# Reading the interface of a methyltransferase minibinder

The starting design is a 73-residue minibinder that sits against its target, an S-adenosyl-L-methionine methyltransferase, mainly through its second helix and the loop before it.

Target sequence: MSRLDSFIRRLSAQRDILNHVEADLDLPDQGALMEIGLGNGRTFNHLRELFPNRRIIAFDRAMGAHASSVPAVEDLVIGEISQTAPAFIGTDAAMVHADIGTGYPEKDAVTLTWLPDLAAGMLAKGGIAISGLPLDHAMLKPLPVPESVPTDRYFLYRKI

Starting binder sequence: MPEDRPLSPAEQREAYERLYAEFKRRFPGSKIEVQAFVQAMGYNARRLGLKTLRELKALFEDKVEYYRERVSD

This is the structural model for those sequences.
Amino acid sequence: MSRLDSFIRRLSAQRDILNHVEADLDLPDQGALMEIGLGNGRTFNHLRELFPNRRIIAFDRAMGAHASSVPAVEDLVIGEISQTAPAFIGTDAAMVHADIGTGYPEKDAVTLTWLPDLAAGMLAKGGIAISGLPLDHAMLKPLPVPESVPTDRYFLYRKI
Amino acid sequence: MPEDRPLSPAEQREAYERLYAEFKRRFPGSKIEVQAFVQAMGYNARRLGLKTLRELKALFEDKVEYYRERVSD
Repeated sequence: MSRLDSFIRRLSAQRDILNHVEADLDLPDQGALMEIGLGNGRTFNHLRELFPNRRIIAFDRAMGAHASSVPAVEDLVIGEISQTAPAFIGTDAAMVHADIGTGYPEKDAVTLTWLPDLAAGMLAKGGIAISGLPLDHAMLKPLPVPESVPTDRYFLYRKI
Repeated sequence: MPEDRPLSPAEQREAYERLYAEFKRRFPGSKIEVQAFVQAMGYNARRLGLKTLRELKALFEDKVEYYRERVSD
């Protein structure tokens, strides 16, 4: 598989799993969407289109998004994510989307020391976690992903 | 300041900063940054329609209790 093919598969999986959540799953009636990792803003912009009536709060170390994908100042939390996002635990978010996996096992292992607890802590009961890394947490029940999404590429959970 | 009067945005921000100092006193090992704390308090206050000092203090105490349950040990 070429590096280009792998990149296309990753983006298609991201789009397909977000579309699936919007179309097929029930979300809590209230609650923001938490975008853990803004990057260049592609998935943030897609979430705006899918959920035009929900507030999206984005977290990243630095601003890197294109101008058309920049969150409003009050919706962007800049800083080390493990030191900023925990302030939003208990906020009853409807969704957490976490796209911060690096593919480097040692860095991703560090992220997994805090990301499952963060996702579970941010979500309202019945909320949805979408992650590029597997989340092992007692309160996060795995859900099936769409057939177009490889099972080891992205992971989907319901907060119980 | 009367605790039942609606606060201006500037007064709310000042209240959040004072509550952050209390948060750090209760959880000195926490690495949560002040700006993130202020943003989270502001978000939750707006979400819940809270505007008075009494309401903001009650929100803070609920968040502290929730936080204690998840980081105790």

The binder's loop, from Lys31 to Glu33, meets target Gln83, Pro86 and Ala87. Its second helix runs across target Val77, Thr84, Phe88 and Thr91, while Tyr66 on its third helix rests on target Ile89 and Gly90.

Every structure and outcome here is computed, with nothing measured in a lab. Each mutant is compared with the baseline, the best design up to that point.

## E33S

Would E33S be a gain or a loss for predicted binding?

Prediction: A loss. In the binder's loop, Glu33 shares a backbone-to-backbone hydrogen bond with target Gln83, whereas Ser33 only grazes target Gln83 and Thr84. Serine has the same backbone groups, so the cause may be a loop that settles less snugly. The baseline keeps Glu33.

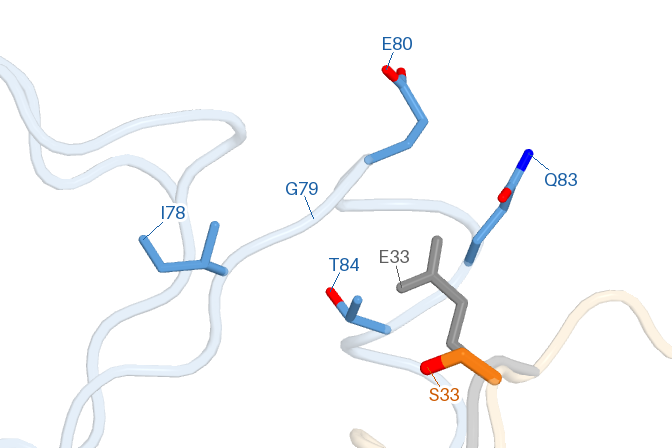
E33S near target Gln83 and Thr84, with the old side chain in gray, the new one in orange and target residues in blue. The close-ups each come from a single predicted structure, whose polar contacts are dashed; the discussion ignores those that don't recur across predictions.

## I32D and A36V

Is the mutant with I32D and A36V a stronger or weaker binder than the baseline?

Prediction: Much weaker, as modelled. The binder's loop residue Ile32 lies against target Pro86 and Ala87, and Ala36 on the second helix against target Thr84. The mutant cannot be placed reliably on the target. A charge on a nonpolar patch or crowding by valine could be responsible, but the two are not separated. Neither change is kept.

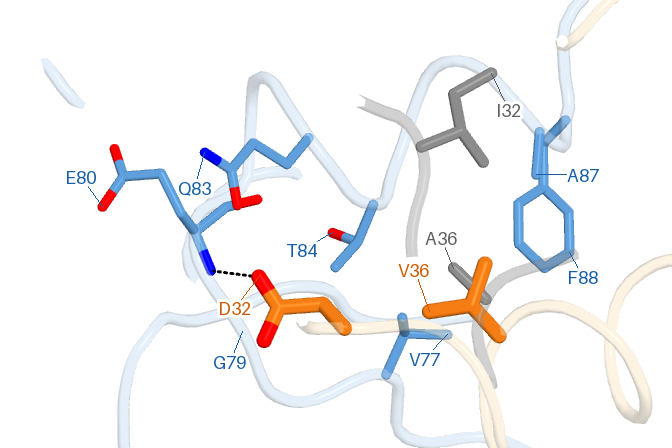
I32D and A36V with target Gln83, Thr84, Ala87 and Phe88.

## R70Y

So if I introduce R70Y, does predicted binding go down?

Prediction: No, it goes up sharply. Arg70, on the binder's third helix, only brushes target Ile89 and Gly121. Tyr70 settles against both, as well as target Ala120 and His137, and binder Asn44 gains packing against target Thr91. A broad aromatic ring probably covers this largely nonpolar surface better than a flexible, charged chain. R70Y joins the baseline.

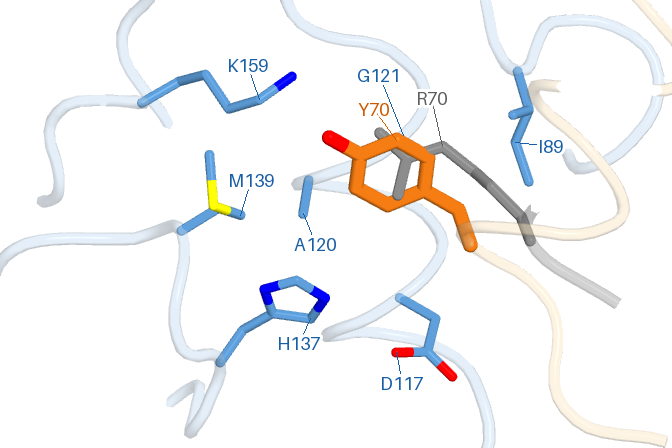
R70Y with target Ile89, Ala120, Gly121 and His137.

## Y43V

Does Y43V leave the binder's computed affinity intact?

Prediction: Yes, it is about the same. Tyr43, on the binder's second helix, touches target Ala32, Arg55, Ile57 and Phe88. The smaller valine retains only Ile57 and Phe88, which suggests that these hydrophobic contacts are the ones that matter most here. The baseline keeps Tyr43.

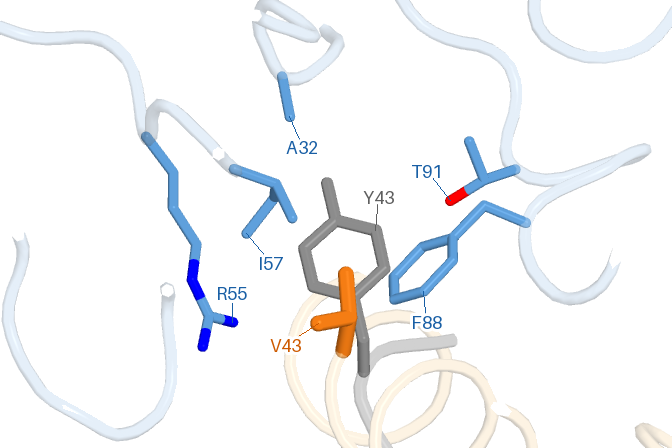
Y43V with target Ala32, Arg55, Ile57 and Phe88.

## I32P

Could you say whether I32P is a favourable change for predicted binding?

Prediction: No, it is strongly unfavourable. Binder Ile32 covers target Pro86 and Ala87, but with proline in this loop position no dependable arrangement of the complex emerges. Proline has less reach and restricts the backbone, either of which might spoil the fit. Ile32 stays.

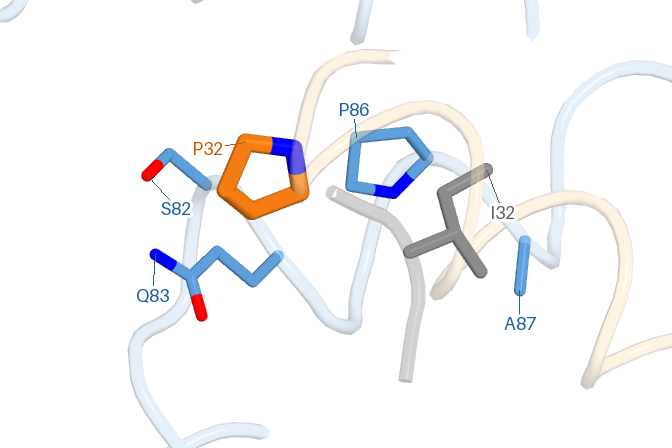
I32P, laid onto the earlier design's pose, with target Gln83, Pro86 and Ala87.

## K31E

Can you say whether K31E raises modelled binding?

Prediction: It doesn't; the result is essentially flat. Lysine and glutamate at this binder loop position both lean on target Gln83, so the sign of the charge seems unimportant. Elsewhere, binder Tyr70 trades target Ala120 and Gly121 for Pro86, Asp117 and Leu118. The baseline keeps Lys31.

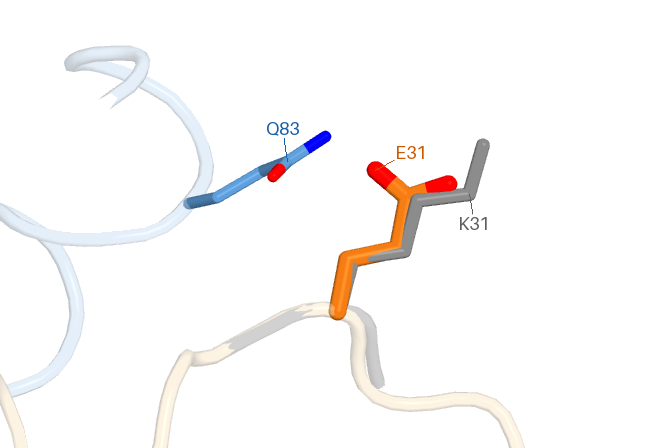
K31E beside target Gln83.

## N44Q and D73Q

Would N44Q with D73Q be a gain or a loss for predicted binding?

Prediction: A gain. On the binder's second helix, Asn44 hydrogen-bonds to target Thr91; the longer Gln44 bonds instead to the backbone of target Gly90 while still touching Thr91. At the binder's tail, Asp73 has no lasting contact, whereas Gln73 rests on target Asp117 and hydrogen-bonds to target His137. Removing a negative side chain near Asp117 may help, though neither change is tested alone.

Binder Tyr43 also picks up target Thr91, and binder Tyr70 moves from target Ala120 and Gly121 to Pro86 and Asp117. Both changes enter the baseline.

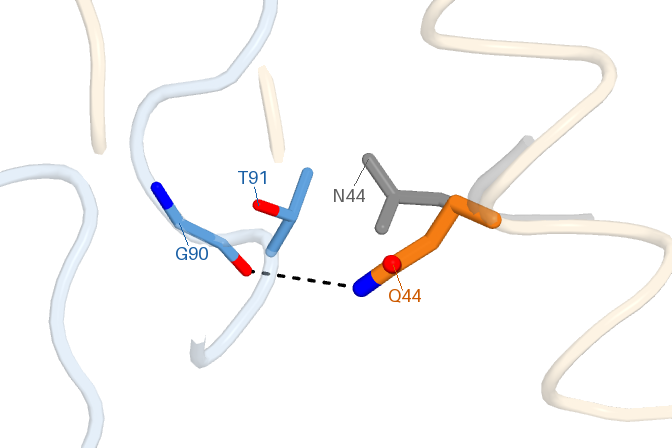
N44Q with target Gly90 and Thr91.

## I32V and Y43T

Is the mutant with I32V and Y43T expected to bind more strongly or more weakly than the baseline?

Prediction: Far more weakly. In the binder's loop, Val32 still touches target Pro86 and Ala87. On the second helix, Thr43 keeps target Arg55 and Ile57 and adds a hydrogen bond to Arg55, but gives up tyrosine's contacts with target Ala32, Phe88 and Thr91, including a bond to the Ala32 backbone. Binder Glu33 also loses its bond to target Gln83, and binder Gln39 its packing against target Val77.

A smaller loop anchor, a polar threonine on a hydrophobic patch, or both could explain the drop. Neither change is kept.

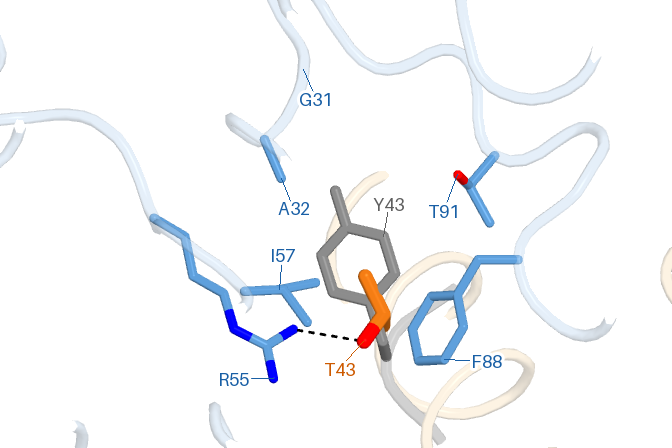
Y43T with target Ala32, Arg55, Ile57 and Phe88.

## Q39L

If I introduce Q39L, does computed binding go down?

Prediction: Yes, it drops. Gln39, on the binder's second helix, hydrogen-bonds to the backbone of target Leu76 and lies against target Val77. Leucine's side chain cannot form that bond and only skims the surface, so it appears to offer nothing in exchange. The bond between binder Glu33 and target Gln83 disappears too. Gln39 stays.

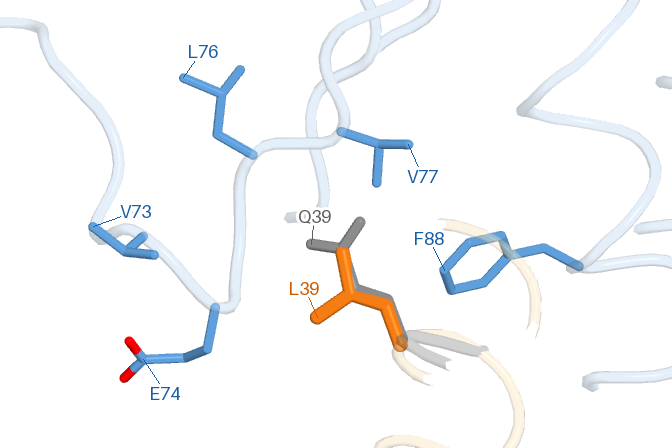
Q39L with target Glu74, Leu76, Val77 and Phe88.

## E33P

Does E33P leave predicted affinity where it is?

Prediction: No, it actually increases. The binder's loop gives up its backbone hydrogen bond to target Gln83, but the proline ring nestles against target Gln83 and Thr84. Serine also lacks that bond and makes little contact, so proline's packing, perhaps with a stiffer loop, probably accounts for the difference. E33P is carried forward.

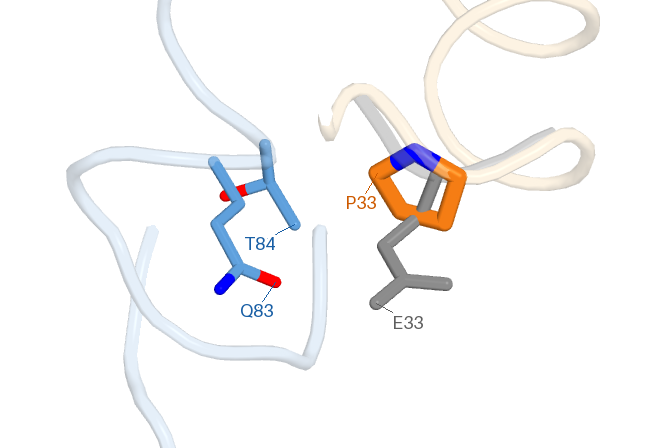
E33P with target Gln83 and Thr84.

## Q39M

Could you tell me whether Q39M is favourable for modelled binding?

Prediction: It is neutral, neither favourable nor harmful. Binder Met39 loses glutamine's hydrogen bond to target Leu76 but lies against target Glu74 and Val77. Its long, unbranched chain may recover through packing what branched leucine cannot. The baseline keeps Gln39.

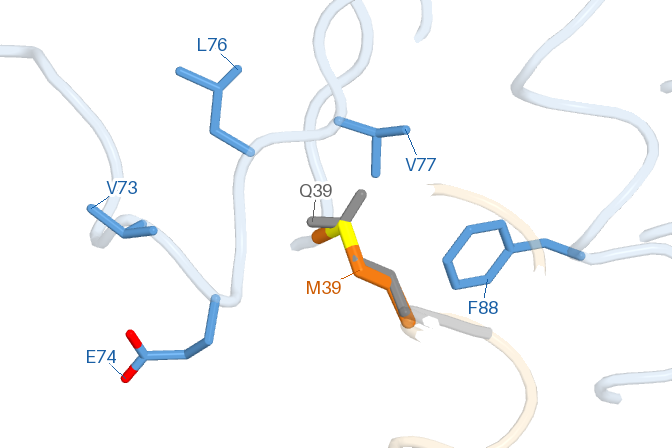
Q39M with target Glu74, Leu76 and Val77.

## Y70R and Q73L

Do Y70R and Q73L together raise predicted binding?

Prediction: They don't; they lower it. Binder Tyr70 spans target Pro86, Ile89, Asp117 and Leu118, of which arginine keeps only Ile89. At the tail, Leu73 finds no stable partner, losing glutamine's contact with target Asp117 and its bond to target His137. The result fits the earlier advantage of tyrosine over arginine, though each change's share is unknown. Neither is adopted.

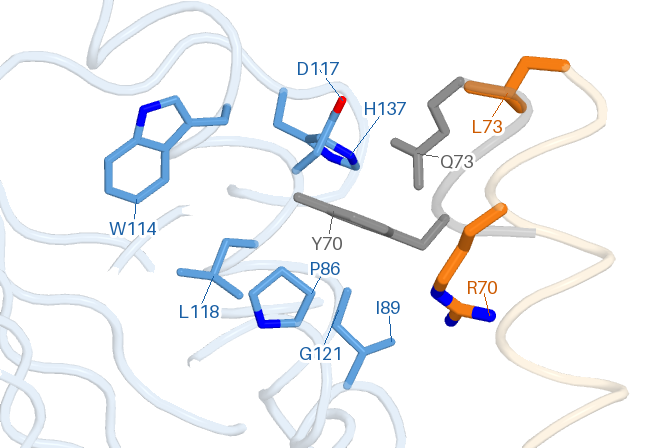
Y70R and Q73L with target Pro86, Ile89, Asp117, Leu118 and His137.

## I32W

Would I32W be a gain or a loss for computed binding?

Prediction: A large loss. Tryptophan in the binder's loop touches target Pro86 and Ala87 just as isoleucine does, while binder Gln73 loses its hydrogen bond to target His137. These contacts do not readily explain so large a drop; the bulky ring may shift how the binder sits. Ile32 stays.

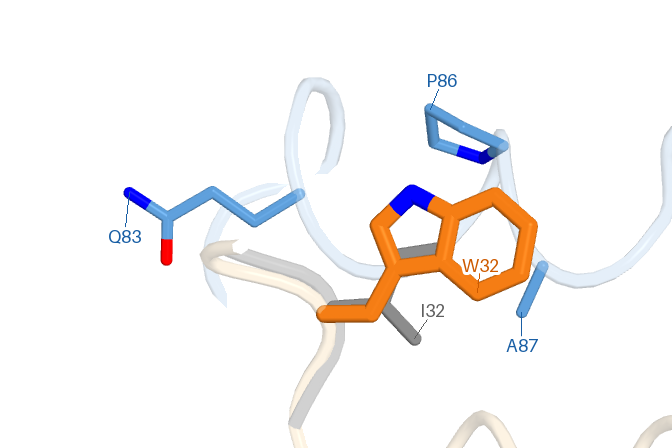
I32W with target Gln83, Pro86 and Ala87.

## Y43L

Is the Y43L mutant a stronger or weaker binder than the baseline?

Prediction: Neither, it is modelled about on par. From the binder's second helix, leucine still reaches target Ala32, Arg55, Ile57 and Phe88. Tyrosine's bond to the Ala32 backbone and its contact with target Thr91 vanish, as does the packing of binder Pro33 against target Gln83. As with valine, hydrophobic contact seems to suffice. The baseline keeps Tyr43.

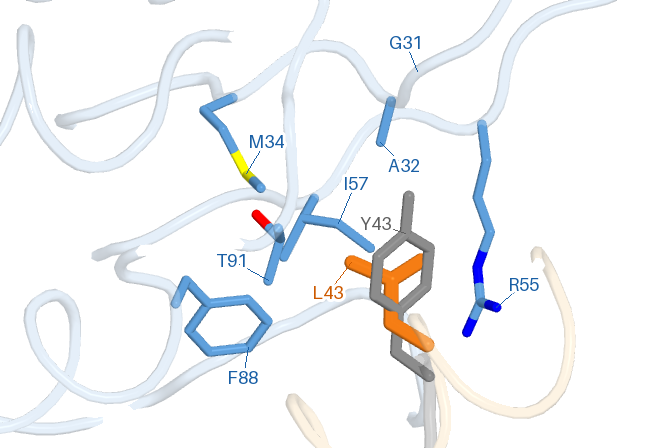
Y43L with target Ala32, Arg55, Ile57 and Phe88.

## A40M

So if I introduce A40M, does expected binding go down?

Prediction: No, it holds steady. On the binder's second helix, methionine meets target Ala87 and Phe88 as alanine does, and binder Tyr43 loses touch with target Thr91. There appears to be room for the longer chain, but it finds no new partner. Ala40 stays.

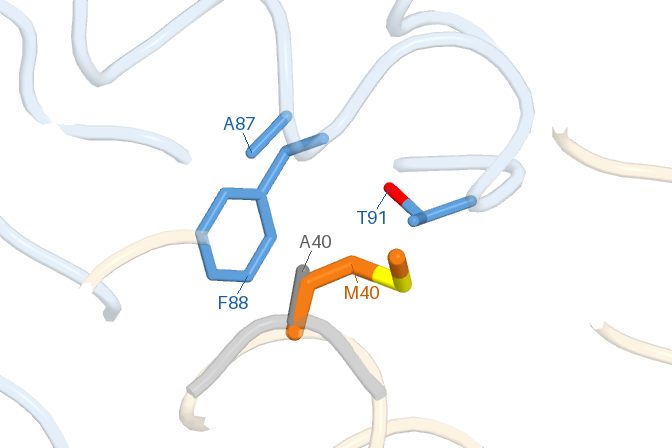
A40M with target Ala87, Phe88 and Thr91.

## K63M and Y70K

Do K63M and Y70K leave predicted affinity intact?

Prediction: No, it drops steeply. On the binder's third helix, Lys63 hydrogen-bonds to the backbone of target Ala87, which Met63 hardly reaches. Lys70 replaces tyrosine's broad footprint with a glancing touch on target Ile89. Binder Arg47 also loses its bond to the backbone of target Thr91, and binder Gln73 lets go of target Asp117 and His137. The helix may loosen with two holds weakened at once, but neither change can be singled out. The baseline is unchanged.

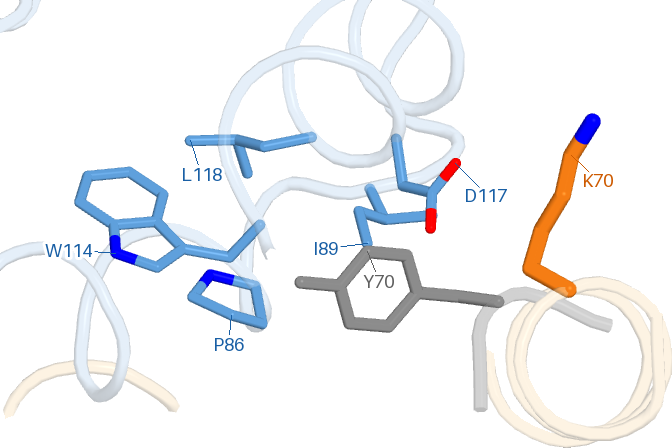
Y70K with target Pro86, Ile89, Asp117 and Leu118.

## Y70M

Could you say whether Y70M is a favourable change for computed binding?

Prediction: No, it is unfavourable. Binder Met70 keeps target Ile89 but loses target Pro86, Asp117 and Leu118, and binder Gln73 again parts from target Asp117 and His137. Being hydrophobic is apparently not enough here: the flat ring may both cover the patch and help position the tail. Tyr70 stays.

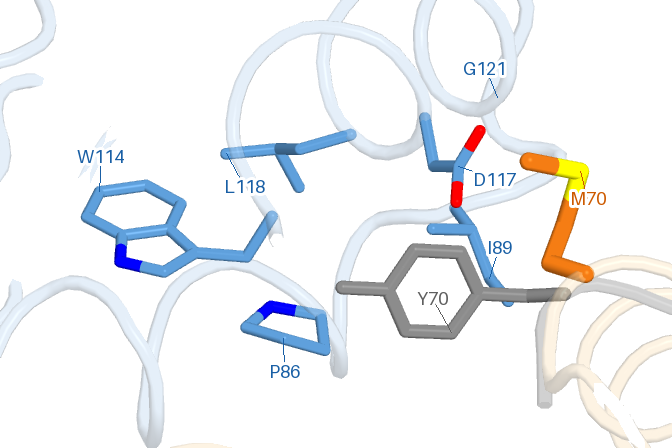
Y70M with target Pro86, Ile89, Asp117 and Leu118.

## The resulting design

The best design in the series carries E33P, N44Q, R70Y and D73Q. It ranks far above the starting design, and its interface is predicted with confidence.

Final binder sequence: MPEDRPLSPAEQREAYERLYAEFKRRFPGSKIPVQAFVQAMGYQARRLGLKTLRELKALFEDKVEYYREYVSQ

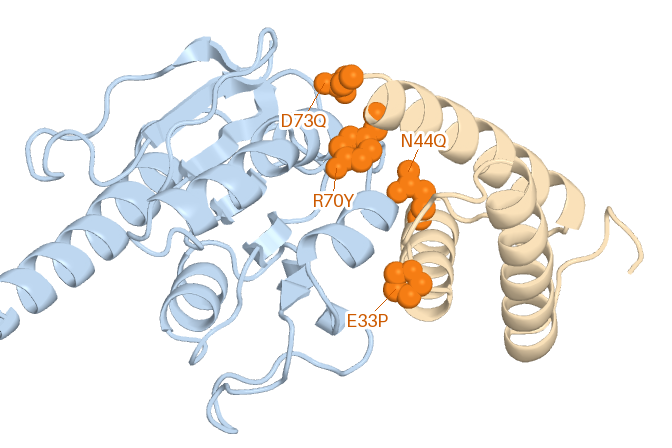
The whole final complex, with the target in pale blue, the binder in pale orange and the side chains that differ from the start as orange spheres.

## What does this target want from a binder?

The predictions favour well-fitted nonpolar contact along the target's stretch from Gln83 to Thr91, with hydrogen bonds around it. In the binder's loop, they favour Ile32 against target Pro86 and Ala87, and Pro33 against target Gln83 and Thr84. Proline or tryptophan at position 32 is very costly, and aspartate and valine there each appear only in a pair of changes that fares very poorly. Serine is best avoided at position 33, while position 31 accepts either lysine or glutamate.

The binder's second helix is more forgiving. Position 39 suits a hydrogen-bonding glutamine or a flexible methionine better than leucine, and position 40 takes alanine or methionine. At position 43, tyrosine, leucine and valine all cover target Ile57 and Phe88; threonine is doubtful, though never tested alone.

On the binder's third helix, the predictions favour aromatic Tyr70 over arginine or methionine, and disfavour the pairing of Met63 with Lys70. They also favour glutamines at binder positions 44 and 73, taken together, one beside target Thr91 and the other reaching target Asp117 and His137.